Target, a DUF1735 domain-containing protein from Hymenobacter: MFSCEKDFGNNLGPLEDSVADIPVTVTNAEFFERYPGVTTSVAAGGNINIQLAIPADKGKIKQITKVATGTATSLNFTNLNSTAASTSYNTAPIPGNGSNTITFTTTLKDYLPYRVRVGTSAGPIGPKAGTPAVDTIPVPSTTAVPTDIGFYFRIELEDGTILIPMPVRVRVIP

Starting design, an 80-residue minibinder: MSEVFKIYREDTGVYDIVRVFDEREANSEYIYYKAYSVRNGIVKTWEFYLYEDEDGELRASDVSNDDSPEPFKARVERLR

Structure prediction before any mutation:
Amino acid sequence: MFSCEKDFGNNLGPLEDSVADIPVTVTNAEFFERYPGVTTSVAAGGNINIQLAIPADKGKIKQITKVATGTATSLNFTNLNSTAASTSYNTAPIPGNGSNTITFTTTLKDYLPYRVRVGTSAGPIGPKAGTPAVDTIPVPSTTAVPTDIGFYFRIELEDGTILIPMPVRVRVIP
Amino acid sequence: MSEVFKIYREDTGVYDIVRVFDEREANSEYIYYKAYSVRNGIVKTWEFYLYEDEDGELRASDVSNDDSPEPFKARVERLR
């Protein structure tokens, strides 16, 4: 029983109940207010690049075990928490390179089928187009009203530590 | 670097460690926080108002999270 003190770790410290004390930074972030943001331009090809790092003395990144997306206006970890394979953006773990850094790359074109599969919890899509009408990649209506996609990561270090950083806000611009 | 709090639910004594991702001043006495915790790989999100009581101790009111939607009160320790 929990109250019976059979658990050695009741008073051992915060790690049992905590986010690990290893910061994750987005080294190519353009926005640092509240959580990190990067941009992608539709005109430039809709390329998304997210560079993640931990302090070099805190370990090495083994892999990103799961990527999921969500809205960027508020945190929603539903898709990252899910065990359903359909909520995983990556089809397999993304291996590290034996260092304290890892880069995740994707495109708006790759995002679209994921968003269609997962639904509104994964974030925005663009208007329907074509004959027959199909969903399109997210596009802002104006530069003043950008479209944001939240990218969520589960990271595993080589020592088995799991890190869940703040999500990355991907801002879509023309 | 984001702030980290240890939040003790007053009625149960159970605590969680939360990392702040959003904050705004609600008024001169209260700061509104949104935060998240991780336990066994499961992320929970939190909302609360942080203040100092008349004895100078950190408290949180209207605390809620994904598993406890009804607001509760907590004692708070700043870790970072």

The site was formed mostly by target loops. It included a hydrophobic patch of Leu75, Phe77, Ile164 and Met166, the polar residues Arg34, Asn81 and Arg154, and parts of the N-terminal stretch from Glu5 to Pro23. All structures and binding effects described here came from computation rather than measurement.

The starting binder met the patch with Phe21 on strand 2, Tyr36 and Val38 on strand 3, and Val43 and Thr45 on strand 4. Its Asp22 and Arg80 formed salt bridges with target Arg34 and Asp21, respectively. This design served as the first lead, and each mutant was made from and compared with the current lead.

The V43D swap on strand 4 gave a much lower predicted affinity. Binder Val43 had rested against target Phe77 and Ile164 while its backbone hydrogen-bonded to Asn81. The mutant could not be placed reliably on the target, probably because a carboxylate is costly to strip of water and bury among nonpolar side chains.

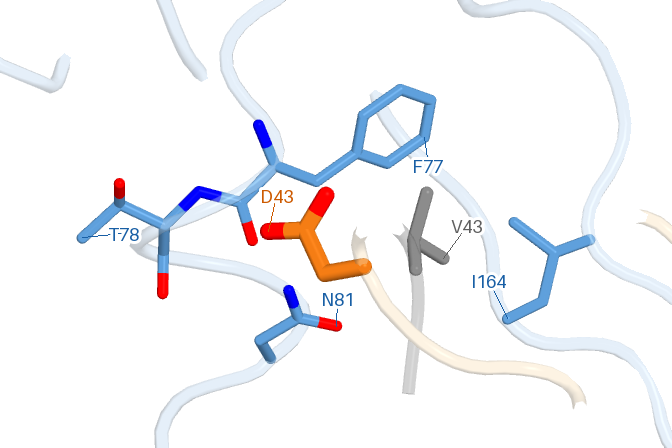
V43D laid onto the earlier design's pose, with the old side chain in gray, the new one in orange, and target Phe77, Thr78, Asn81 and Ile164 in blue. Each close-up shows one of several predicted models, with close polar atoms joined by dashes; the text counts only contacts that most of the models share.

D22F on strand 2 left predicted affinity about the same and was not kept. Binder Phe22 still lay against target Arg34 but could not form the aspartate's salt bridge, and in the shifted pose binder Val38 left target Val19. The charge pair therefore appeared replaceable.

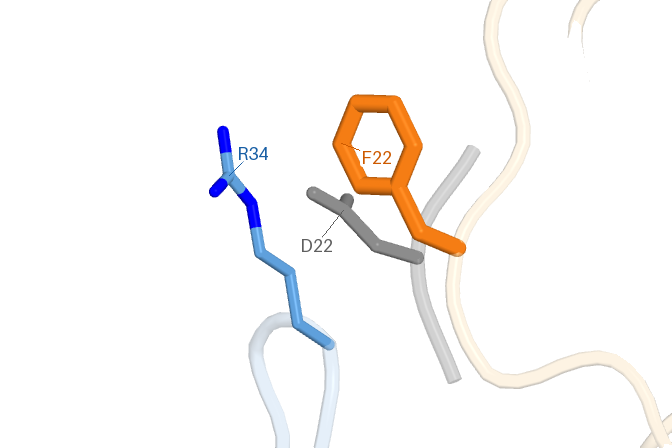
D22F beside target Arg34.

With V43L, the modelled interaction got weaker. Leucine preserved the nonpolar character that valine had presented to target Phe77 and Ile164, yet no dependable binding pose emerged. This suggested that there was little room for a longer side chain, and the starting design remained the current lead.

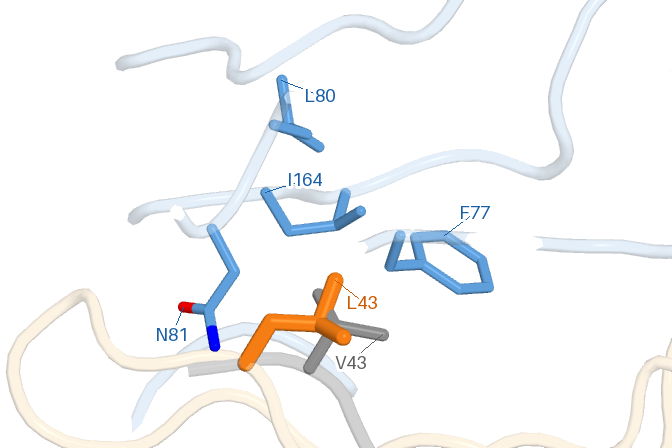
V43L with target Phe77, Leu80, Asn81 and Ile164.

Predicted affinity was higher with Y15I on strand 2, and this mutant became the current lead. Binder Tyr15 had only grazed target Asn10, whereas isoleucine packed against target Leu15. Binder Arg19 also gained a hydrogen bond to the backbone of target Val19. A compact aliphatic group seemed to suit the target's N-terminal stretch better than a bulky phenol.

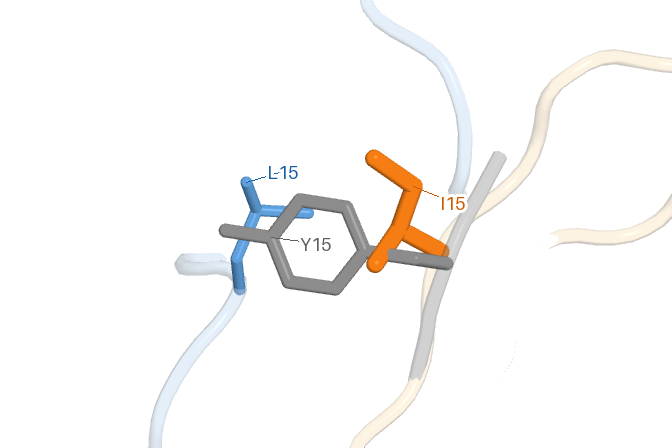
Y15I beside target Leu15, with the old binder laid onto the new pose.

I15K lowered predicted affinity, so isoleucine was retained. Lysine gave up the contact with target Leu15 and only brushed Glu16, without forming a salt bridge. Binder Phe21 also came away from target Met166, and binder Arg80 lost a hydrogen bond to the backbone of target Ala20. A nearby opposite charge apparently could not replace nonpolar packing.

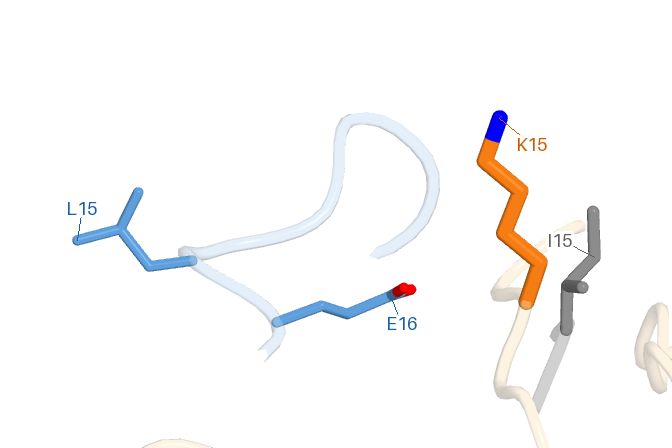
I15K with target Leu15 and Glu16.

V43A strengthened the modelled interaction and was carried forward with Y15I. Alanine kept valine's contacts with target Phe77 and Ile164 and the backbone hydrogen bond to Asn81. The pose shifted, bringing binder Phe21 against target Tyr35 and Ser74, and binder Tyr36 against target Ile164, while binder Arg19 and Arg80 lost their respective contacts with target Val19 and Ala20. Together with the leucine result, this suggested that a small residue let the sheet settle more favorably onto the patch.

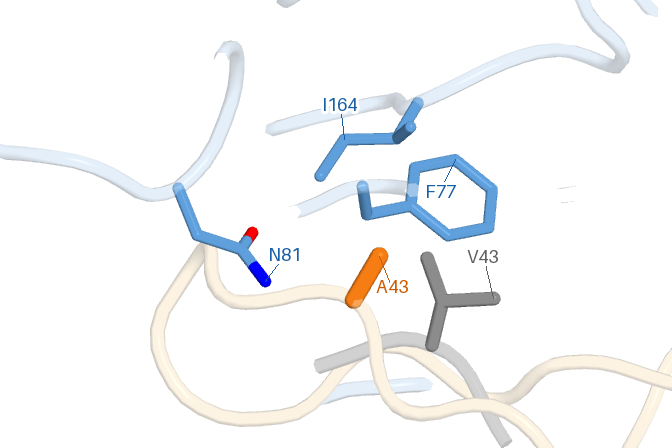
V43A with target Phe77, Asn81 and Ile164.

E77Q on strand 6 made no appreciable difference to predicted affinity and was set aside. Neither glutamate nor glutamine engaged the target consistently. As the pose moved, binder Tyr8 reached target Leu12 and binder Val38 lost a backbone hydrogen bond to target Ser18, changes that may have offset each other.

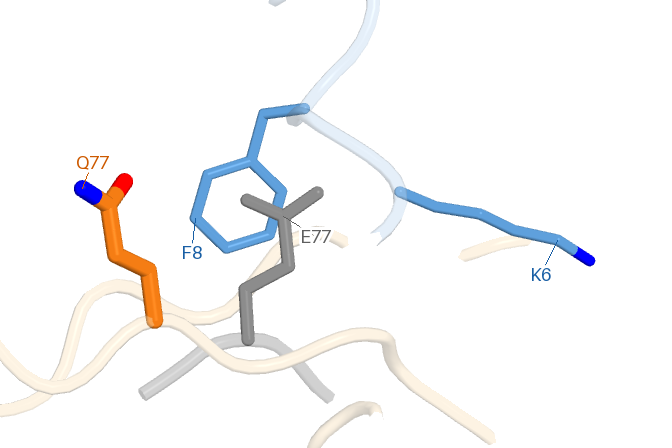
E77Q with target Lys6 and Phe8.

The Y36F+T45I+E77R mutant had higher predicted affinity and became the current lead. On strand 3, Phe36 kept the ring's contacts with target Leu75, Phe77, Ile164 and Met166, but lacked the hydroxyl that had bonded to the target backbone at Ile164, Pro165 and Met166. On strand 4, Ile45 offered target Phe77 a more hydrophobic partner than threonine, and on strand 6, Arg77 newly lay against target Phe8.

In the altered pose, binder Ile15 gained target Leu12, while binder Phe21, Val38 and Ala43 lost contacts with target Ser74, Ser18 and Ile164, respectively. Better nonpolar matching was a plausible cause of the gain, but no single swap could be credited.

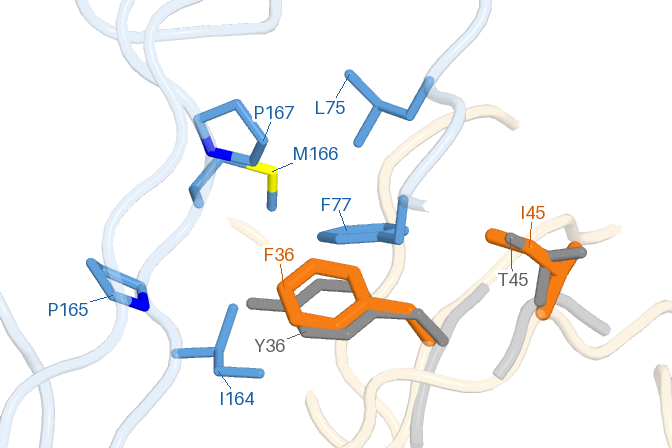
Y36F+T45I with target Leu75, Phe77 and Ile164 through Pro167.

F36E made the modelled interaction much weaker. The binder's phenyl ring had spanned target Leu75, Phe77, Ile164 and Met166, and with glutamate in its place the complex could not be modelled with confidence. The swap probably imposed a double cost, removing a broad packing surface and pointing a charge at the hydrophobic patch.

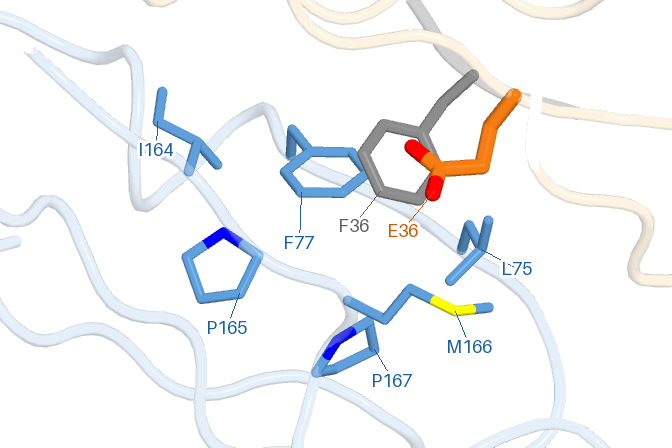
F36E with target Leu75, Phe77, Ile164 and Met166.

Predicted affinity was far lower for V4Y+I15R+F36L. On strand 1, Tyr4 packed against target Val19, where valine had only skimmed target Asp21. However, binder Arg15 traded isoleucine's contacts with target Phe8, Leu12 and Glu16 for glancing ones with Asn10 and Leu15, and binder Leu36 reached only Phe77 of the target patch. The pose shifted and made new contacts elsewhere. Lost packing at binder positions 15 and 36 probably outweighed those gains, although the effects could not be separated.

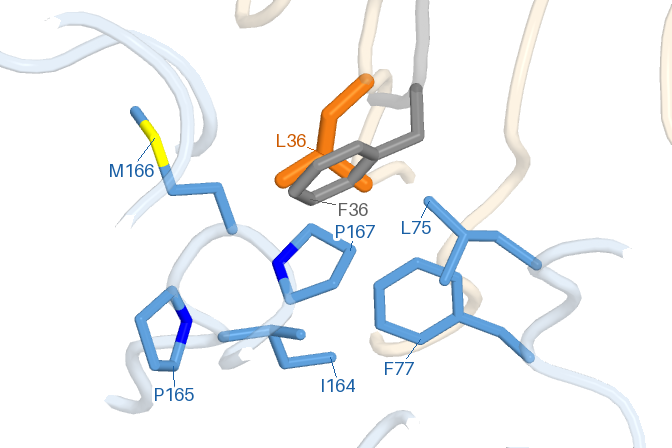
F36L with target Leu75, Phe77, Ile164 and Met166.

F36S sharply reduced predicted affinity, and the current lead kept its phenylalanine. The small, polar serine made only marginal contact with target Phe77 and Met166. In the shifted pose, binder Phe21, Ala43 and Ile45 picked up target Pro167, Ile164 and Leu75, respectively, while binder Ile42 left target Asn81. Because serine is neutral, losing the ring appeared costly even without an added charge.

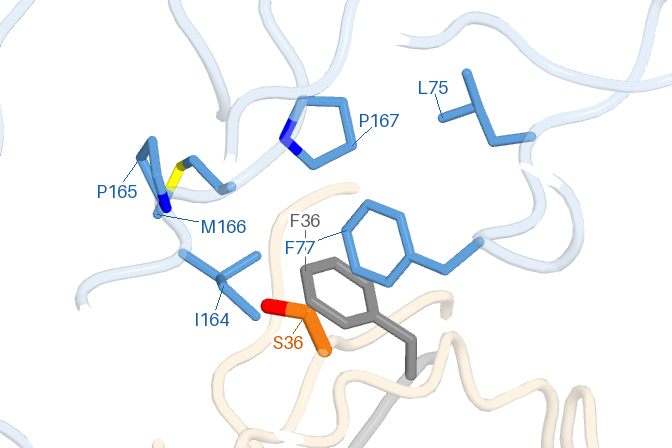
F36S with target Leu75, Phe77, Ile164 and Met166.

The modelled interaction was about as strong after R75E on strand 6, which was not adopted. Arginine had scarcely reached target Phe8, and glutamate scarcely reached target Asn11. The charge reversal was probably tolerated because it lay at the rim, although the pose moved and binder Phe36 lost contact with target Ile164.

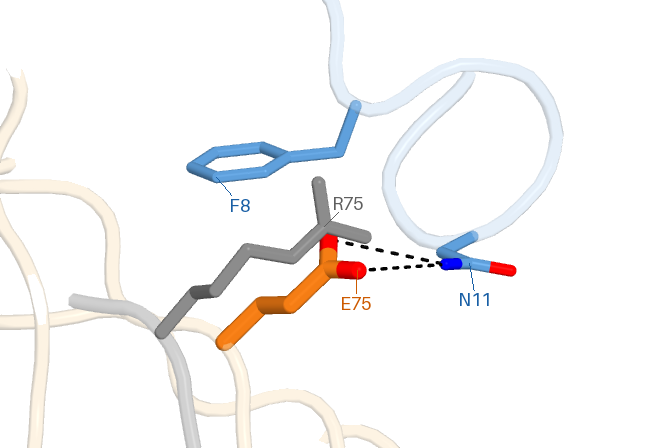
R75E with target Phe8 and Asn11.

Y8F+D22Y+A43V gave a much lower predicted affinity. In the current lead, Tyr8 on strand 1 lay against target Phe8, binder Asp22 paired with target Arg34, and binder Ala43 sat on target Phe77. The mutant had no trustworthy pose, so its contacts could not explain the drop. Restoring valine undid an earlier favorable swap and may have crowded the patch, but the other two swaps could also have contributed.

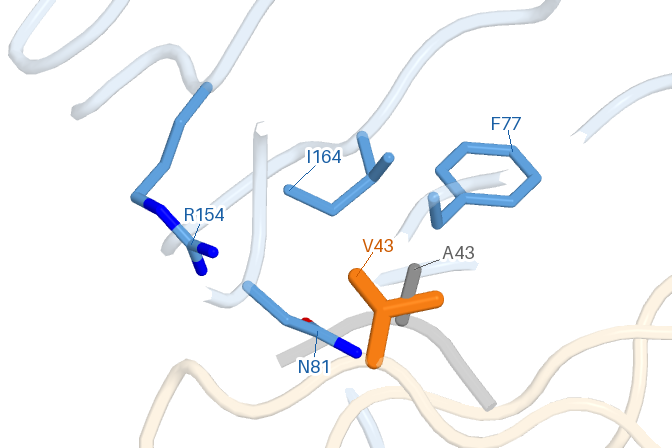
A43V with target Phe77, Asn81, Arg154 and Ile164.

With I17V+F36A+E57A, the modelled interaction got far weaker, and the binder's placement became uncertain. Ile17 on strand 2 had contacted target Val19 and Asp21, binder Phe36 had covered the patch, and Glu57 on strand 5 had lightly touched target Lys6. All three side chains were shortened. Given the serine result, removal of the ring was the likeliest cause, though this mutant did not isolate it.

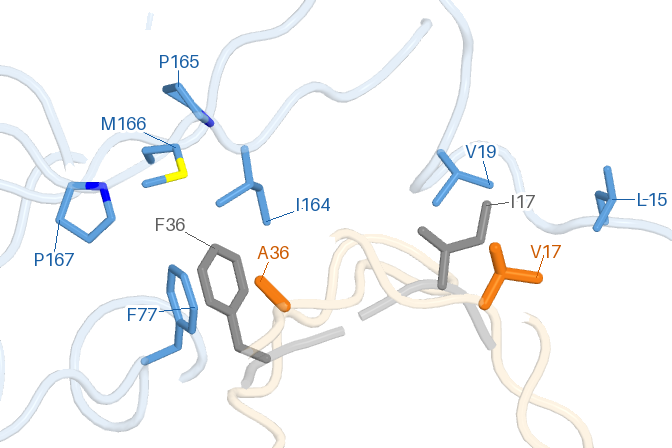
I17V+F36A with target Leu15, Val19, Phe77 and Ile164 through Pro167.

Y8I on strand 1 left predicted affinity essentially unchanged and was not kept. Isoleucine did not maintain tyrosine's contact with target Phe8, while binder Ala43 regained target Ile164. The aromatic pairing seemed dispensable, perhaps because binder Lys6, Ile15 and Arg77 also lay against target Phe8.

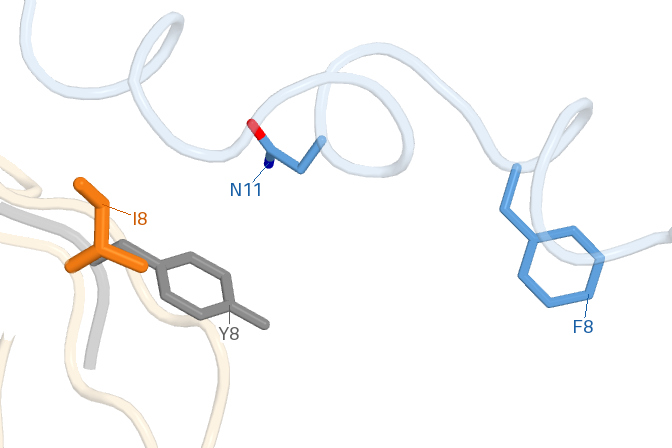
Y8I with target Phe8 and Asn11.

Predicted affinity fell with I45E on strand 4. Glutamate retained isoleucine's contact with target Phe77, hydrogen-bonded to that residue's backbone and also reached Leu75. The pose shifted, adding contacts for binder Phe21 and Ala43 but separating binder Ile42 from target Asn81. The contacts alone did not explain the decline; partly burying a charge may have cost more than the hydrogen bond returned.

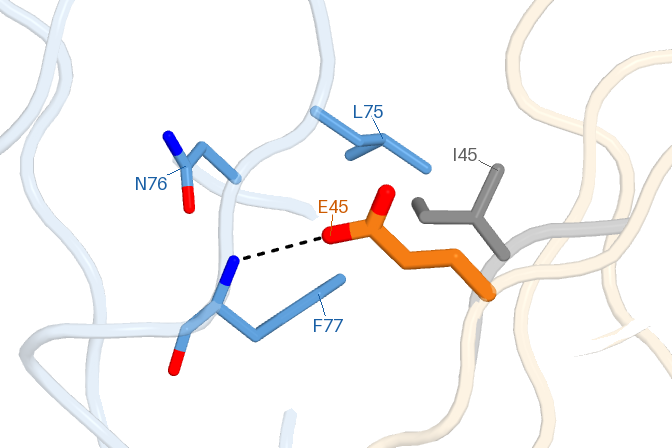
I45E with target Leu75, Asn76 and Phe77.

E23T on strand 2 had little effect on predicted affinity, and the current lead stood. Glutamate had made only faint contact with target Arg34, whereas threonine hydrogen-bonded to it through both backbone and side chain. Binder Ala43 also regained target Ile164. The new bonds may have added little because they replaced comparable bonds to water.

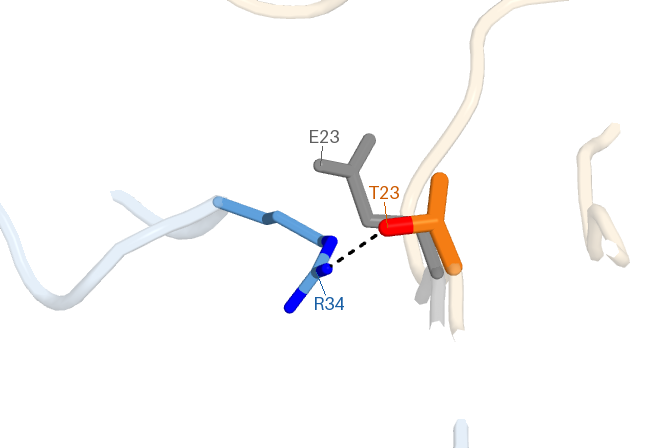
E23T beside target Arg34.

F36M weakened the modelled interaction. Methionine kept target Phe77, Ile164 and Met166 and added Pro165, but lost Leu75. The pose shifted, with the same gains at binder Phe21, Ala43 and Ile45 seen for serine, and binder Ile17 left target Val19. The penalty was smaller than for serine or glutamate, suggesting that a flexible nonpolar chain could partly stand in for a flat, rigid ring.

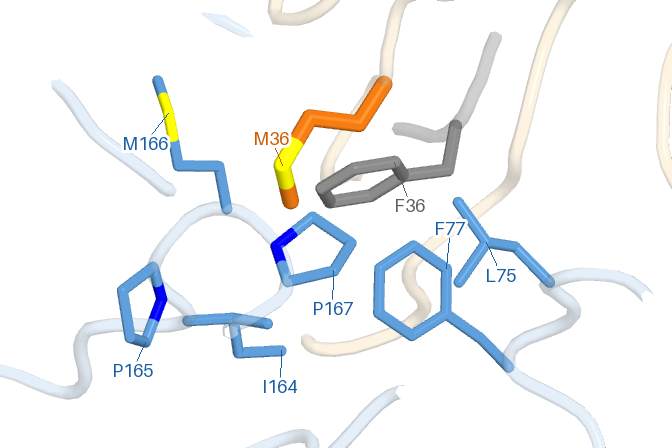
F36M with target Leu75, Phe77 and Ile164 through Pro167.

The best design overall carried Y15I+Y36F+V43A+T45I+E77R. It had a confidently modelled interface and a much higher predicted affinity than the starting design.

Final design: MSEVFKIYREDTGVIDIVRVFDEREANSEYIYYKAFSVRNGIAKIWEFYLYEDEDGELRASDVSNDDSPEPFKARVRRLR

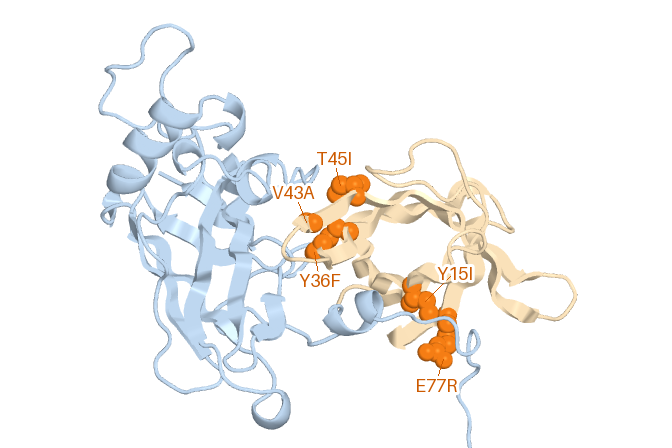
The whole final complex, with the target in pale blue, the binder in pale orange and the side chains that differ from the start as orange spheres.

Overall, the predictions favored a binder that covered target Leu75, Phe77, Ile164 and Met166 with an aromatic ring at position 36, a small nonpolar residue at 43 and an uncharged one such as isoleucine at 45, supported by binder Phe21 and Val38. They also favored isoleucine at binder position 15, facing target Phe8 and Leu12. Around this core, the final model had backbone hydrogen bonds from binder Gly41 and Ala43 to target Arg154 and Asn81, respectively, and salt bridges from binder Arg19 and Arg80 to target Asp21, although their contributions were not tested directly.

The single swaps at binder positions 8, 22, 23, 75 and 77 made little predicted difference. The predictions disfavored acidic residues at 36, 43 and 45, lysine at 15, extra bulk at 43, and every nonaromatic replacement tried at 36.